Nanobody design against a bacteriocin immunity protein from Lewinellaceae

Target sequence: MSINEILQAQFLEVVENQLRMDDPAETRLTLERLEQAGYSRQDSKKMISACVAVAIADTLSSNEPFDEARYIKNLNRLPDLPE

Starting nanobody, numbered sequentially along the chain: QVQLQESGGGLVMTGGSLRLSCAVSGRVSSIYFIAWFRQAPGKEREFVSGMSWFLNLIYSADSVKDRFTISRDKTKNTVYLQMNSLKPEDTAVYYCAAAIRLILDPDVRPSEFDYWGQGTQVTVSS

Here is the predicted structure of the unmutated complex.
């Protein structure tokens, strides 16, 4: 398994953890919204995992405290790409 | 300037359960990752389970991932390790550790951690 495949699986697992814990609740709400808009559950989780990837990348590059508000904003922008 | 205090250790029979707690105080906002390590007599300190303070990124050592569960209480700044189906080989001093950087490598090493607790003894008898 490549390093990219390992990271992608880890980001999807983060999404699963958020859903299981309902934390943040916005992850569940986003999944529901995307499914109502016609996306499959699998594709919806992949889109959410892209928001996880961006949040992790920002954390690694900035040394700033985690910005939960920005994460939630990116969730609300789906299916548009996170910023 | 982060302080970590473990609690919940003790003596338990094989097959039993314990719940460890790690209370975090001080500059908690600087913490990205919290982990449990353990050290048995004559062995090196080894990673058990850890999680990011945000996003719920979780890693666990293969030897424990079906039996131990890490969690946190956001309101109490406390991380827990629920240990089920305990075995004599789980006997060790358990340490809580905190890192001021996010850890993405699941091969989690002690050198990545900036703050350490005093440790709590877990003894599993047969």

All structures and binding effects here are computed, and only experiments could confirm them.

Trial 1. F54L, in CDR2, makes predicted binding much weaker. Phe54 rests against the target's Phe66, whereas the leucine variant yields no reliable model of the complex. Leucine is also hydrophobic, so the flat aromatic ring may be what matters. The starting design remains the template, the best so far and the base for further edits.

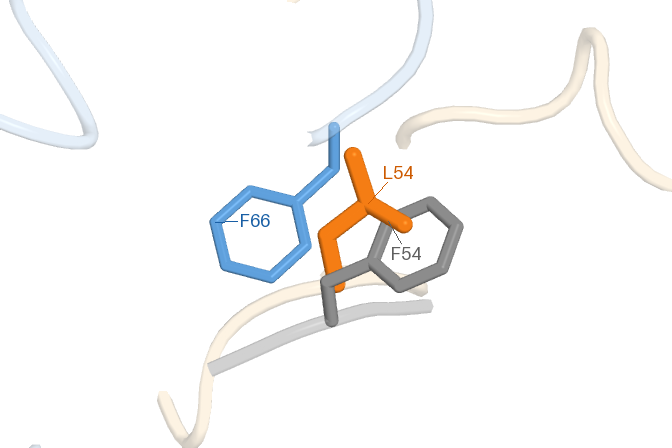
F54L beside target Phe66, with the variant laid onto the earlier pose, the old side chain gray, the new one orange and target residues blue. In every panel, a dashed line is a polar contact in that particular model; the text counts only contacts that most of the models share.

Trial 2. N56K, in CDR2, is predicted to strengthen binding. Asn56 touches the target's Met21 and hydrogen-bonds to its Asp23 backbone. Lys56 keeps a backbone hydrogen bond to target Asn17, lies along Asn17, Gln18, Met21 and Asp23, and forms a salt bridge with Asp23. A long chain with a charged tip seems to suit this patch, although framework residues Arg72 and Lys74 lose their own salt bridges to Asp23. The edit joins the template.

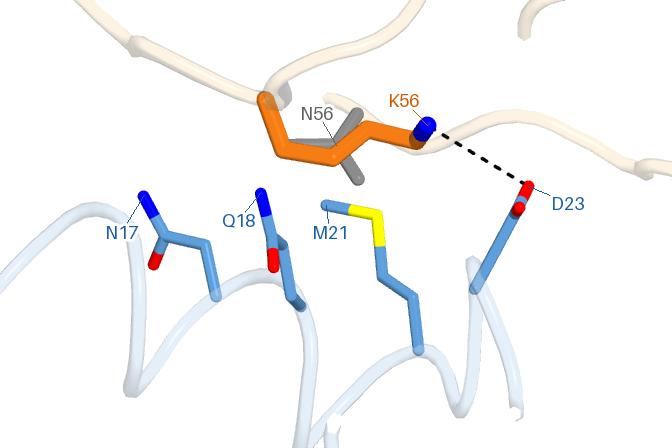
N56K with target Asn17, Gln18, Met21 and Asp23.

Trial 3. For F54P the predicted effect is strongly negative. The template's Phe54 sits among the target's Pro24, Phe66, Glu68 and Tyr71, and with proline no dependable binding mode emerges. Proline probably cannot fill that space and may also distort CDR2.

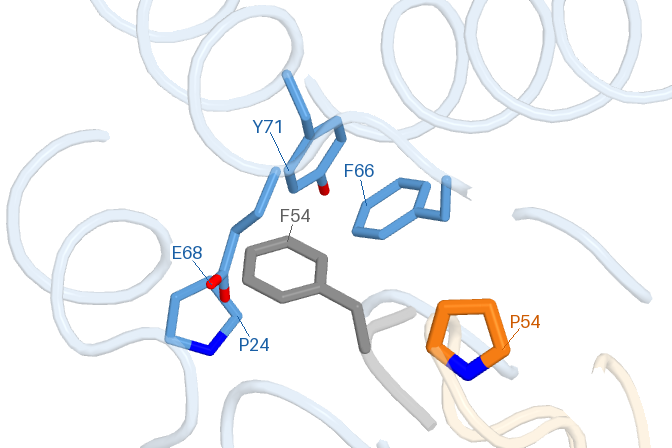
F54P with target Pro24, Phe66, Glu68 and Tyr71.

Trial 4. Y32D, in CDR1, together with K56N is computed to be very unfavorable, leaving no trustworthy pose. Tyr32 had covered the target's Thr59, Pro65 and Phe66 and hydrogen-bonded to its Glu64 backbone. Since the starting design docks with Asn56, the likely cause is Asp32, which puts a negative charge near a partly hydrophobic, acidic loop.

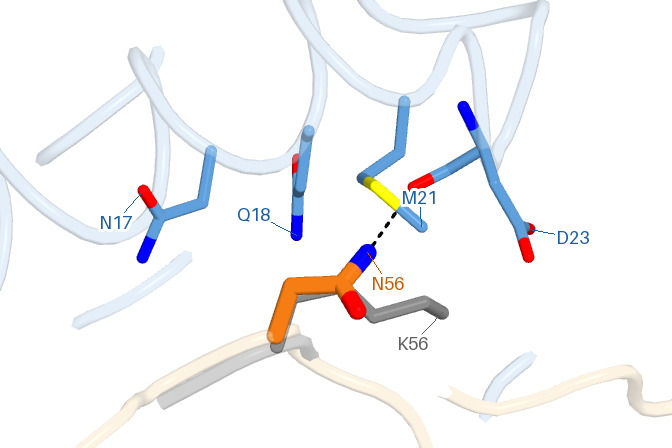
K56N with target Asn17, Gln18, Met21 and Asp23.

Trial 5. With K56R and the CDR3 edit L104M, the modelled interaction gets weaker. Arg56 retains the salt bridge to target Asp23 but no longer packs against it, while Met104 touches target Ile56 and Leu60 just as leucine does. The binder's Tyr32 and Phe54 also lose contact with Pro65 and Glu68, respectively. Neither edit can be singled out, but preserving the salt bridge is evidently not enough.

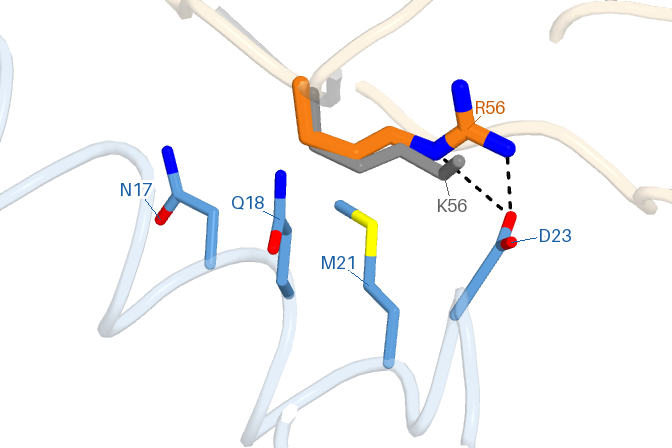
K56R with target Asn17, Gln18, Met21 and Asp23.

Trial 6. Combining Y32F with L57M, in CDR2, makes predicted binding stronger. Phe32 gives up the hydrogen bond to the target's Glu64 backbone yet still covers Thr59, Pro65 and Phe66. Leu57 touches target Gln10 and Val14, whereas Met57 touches Val14 and Ile56, a more hydrophobic pairing that plausibly suits it. Either edit could supply the gain, and both are carried forward.

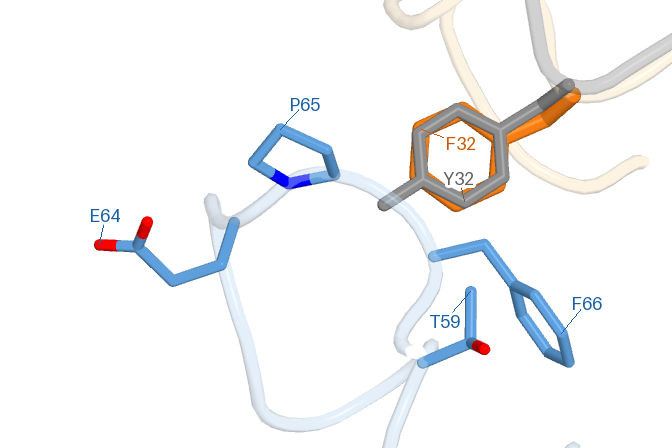
Y32F with target Thr59, Glu64, Pro65 and Phe66.

Trial 7. I58N, in CDR2, is predicted to weaken binding greatly. Ile58 leans on the target's Asn17, and the asparagine variant cannot be placed with confidence. That modest contact hardly explains so large a loss, so isoleucine may also support the shape of CDR2.

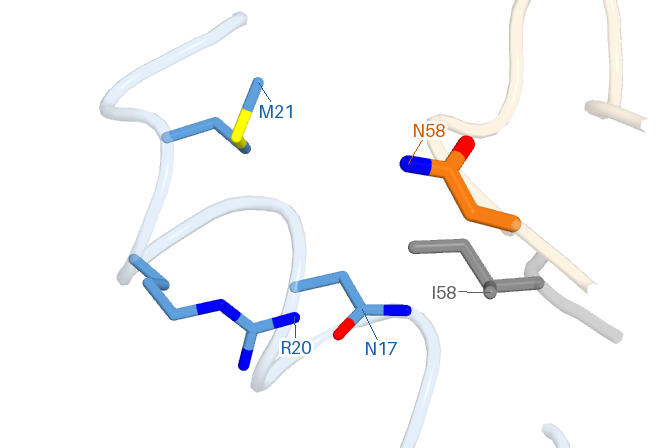
I58N with target Asn17, Arg20 and Met21.

Trial 8. F32Y plus I58K has a strongly negative predicted effect. No reliable pose remains to show what replaces Phe32 against the target's Thr59, Pro65 and Phe66, or Ile58 against its Asn17. Earlier templates accommodate Tyr32, so suspicion falls on Lys58, though it is not tested alone.

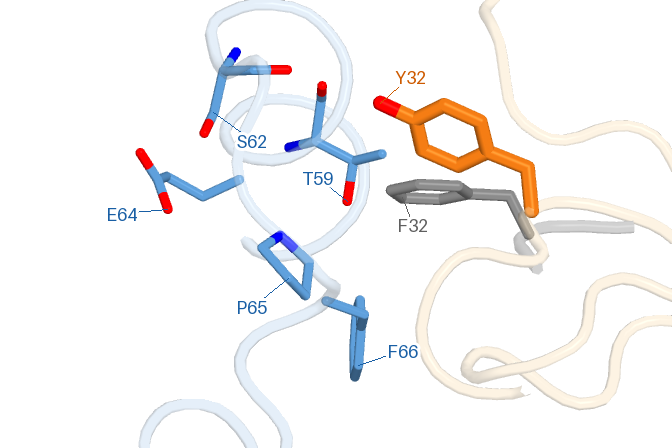
F32Y, laid onto the earlier pose, with target Thr59, Ser62, Glu64, Pro65 and Phe66.

Trial 9. Predicted binding is much weaker with K56T and L104Y. The short, neutral Thr56 still touches target Asn17, Gln18 and Met21 but loses Asp23, whose salt bridge passes to the binder's Arg72. The bulkier Tyr104 keeps target Leu60 and trades Ile56 for Leu7. Both changes could contribute.

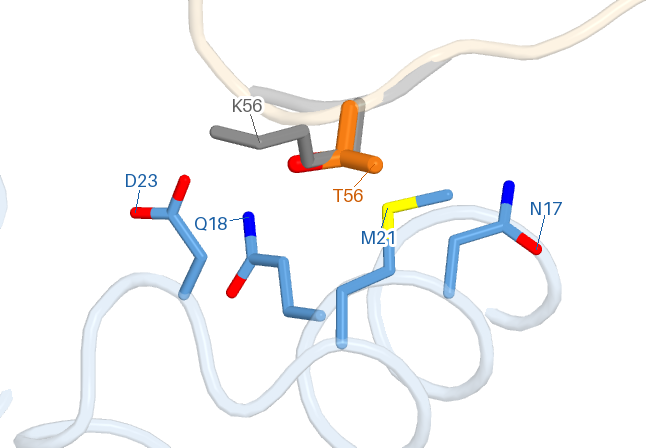
K56T with target Asn17, Gln18, Met21 and Asp23.

Trial 10. L102H, in CDR3, is computed to be favorable. Leu102 rests on the target's Ile56 and Thr59, while His102 keeps Thr59 and hydrogen-bonds to the Glu64 backbone. A polar side chain appears to suit this exposed loop backbone, even though the binder's Phe32 loses touch with Thr59 and Phe66. This variant becomes the template.

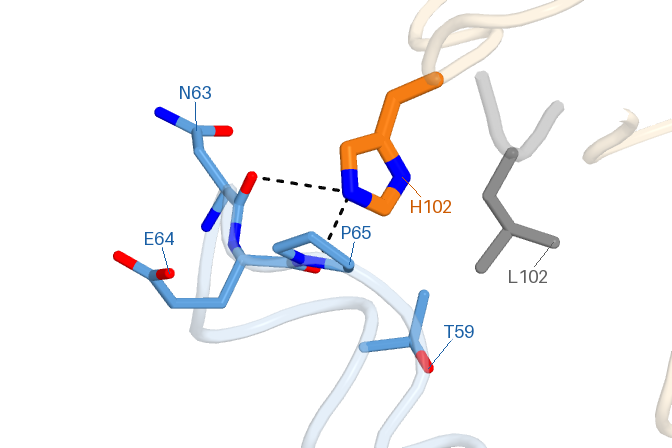
L102H, with the old binder laid onto the new pose, near target Thr59, Asn63, Glu64 and Pro65.

Trial 11. With Y59H, in CDR2, and H102R, the modelled interaction gets stronger. Neither tyrosine nor histidine at binder position 59 makes a lasting contact. In place of histidine's bond to Glu64, Arg102 hydrogen-bonds to the backbone of target Thr59, Leu60 and Ser62 and to Asn63, packing against them as well. Arginine is well suited to capping the free carbonyls where a helix ends, which may explain the gain, although the edits are not separated here. Both are kept.

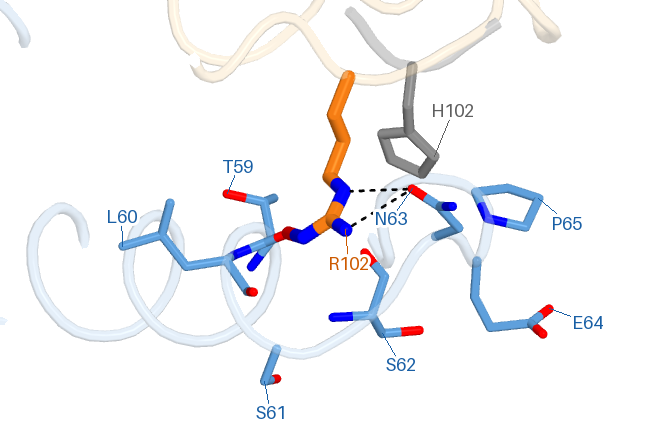
H102R with target residues Thr59 through Pro65.

Trial 12. I58H is computed to be highly unfavorable. Ile58 still lies against the target's Asn17, and histidine leaves no credible docked model. Like asparagine and lysine, it is more polar than isoleucine, suggesting that this position needs a hydrophobic or branched side chain.

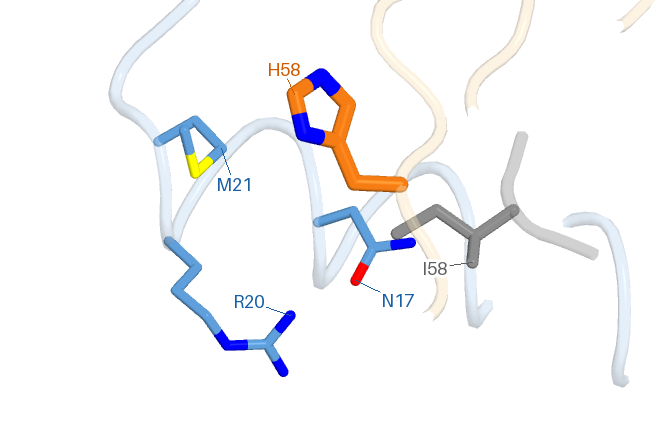
I58H with target Asn17, Arg20 and Met21.

Trial 13. R102L is predicted to weaken binding sharply. Leucine returns to the target's Ile56 and Thr59 but cannot make arginine's hydrogen bonds at the helix end. The binder's Leu104 regains contact with Ile56 and Leu60, which does not compensate. Because His59 stays in place, this trial isolates the value of Arg102 over leucine.

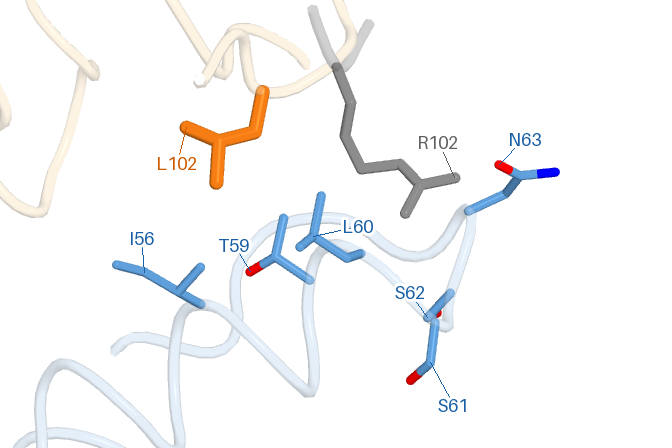
R102L with target Ile56 and Thr59 through Asn63.

Trial 14. The predicted effect of L55P, in CDR2, is strongly negative, and the variant finds no convincing pose. Leu55 nestles against the target's Ala55, Phe66 and Tyr71, and its backbone hydrogen-bonds to Gln18. Proline is shorter, rigid and lacks a backbone NH, so it may disrupt both the packing and the bond.

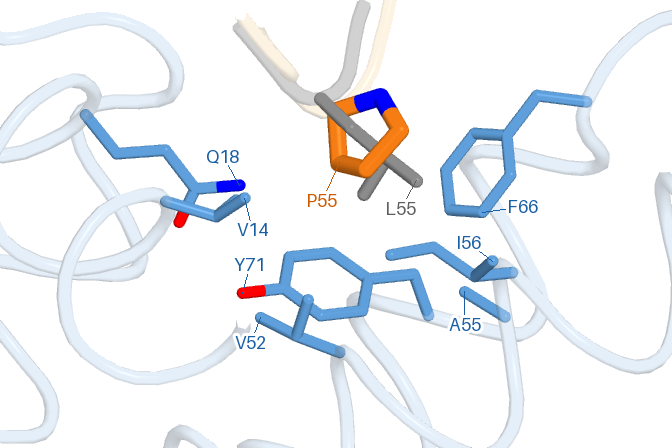
L55P with target Val14, Gln18, Val52, Ala55, Ile56, Phe66 and Tyr71.

Trial 15. K56Y leaves predicted binding far weaker. Tyr56 keeps the backbone bond to target Asn17 and touches Met21 and Asp23, but loses Gln18 and the salt bridge. The binder's Met51 and Ile58 also come away from Met21 and Asn17, respectively. A bulky, neutral ring seems a poor fit, and a new salt bridge from binder Lys74 to target Glu68 does not offset it.

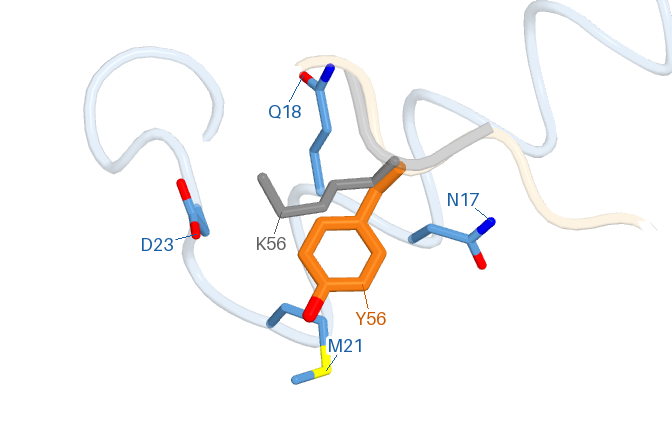
K56Y with target Asn17, Gln18, Met21 and Asp23.

Trial 16. With K56H and M57V, the modelled interaction gets much weaker. His56 replaces the salt bridge with hydrogen bonds to the side chain and backbone of target Asp23, and stops packing against Asn17. Val57 touches target Val14 and Ile56 as methionine does, and the binder's Arg102 no longer packs against Thr59. The lost charge may matter, but the smaller valine could share responsibility.

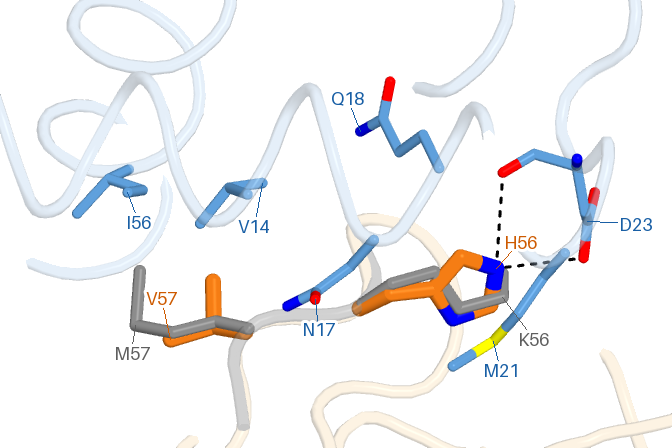
K56H and M57V with target Val14, Asn17, Gln18, Met21, Asp23 and Ile56.

The best design overall is the template from trial 11, carrying Y32F, N56K, L57M, Y59H and L102R. Its interface is modelled with confidence, and its predicted binding is much stronger than that of the starting nanobody.

Final sequence: QVQLQESGGGLVMTGGSLRLSCAVSGRVSSIFFIAWFRQAPGKEREFVSGMSWFLKMIHSADSVKDRFTISRDKTKNTVYLQMNSLKPEDTAVYYCAAAIRRILDPDVRPSEFDYWGQGTQVTVSS

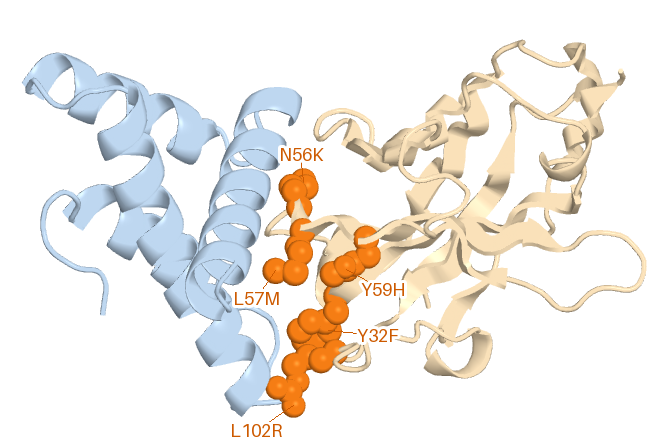
The final complex, with the target pale blue, the binder pale orange and side chains that differ from the start as orange spheres.

Against this target, the predictions favor a hydrophobic CDR2 core flanked by positively charged anchors. The core needs an aromatic Phe54 and an aliphatic Leu55 against the target's Phe66 and Tyr71, with Ile58 retained beside its Asn17. One anchor is Lys56, long and flexible enough to lie along target Asn17, Gln18 and Met21 while pairing with Asp23. The other is Arg102 in CDR3, donating hydrogen bonds from target Thr59 to Asn63. Phe32 on target Pro65 and Met57 on target Val14 and Ile56 are favored as a pair, while His59 has no demonstrated role.

The predictions argue against proline at binder positions 54 and 55, leucine at 54 or 102, polar residues at 58 and aspartate at 32. Every variant that replaces Lys56 also fares worse, though most carry a second edit.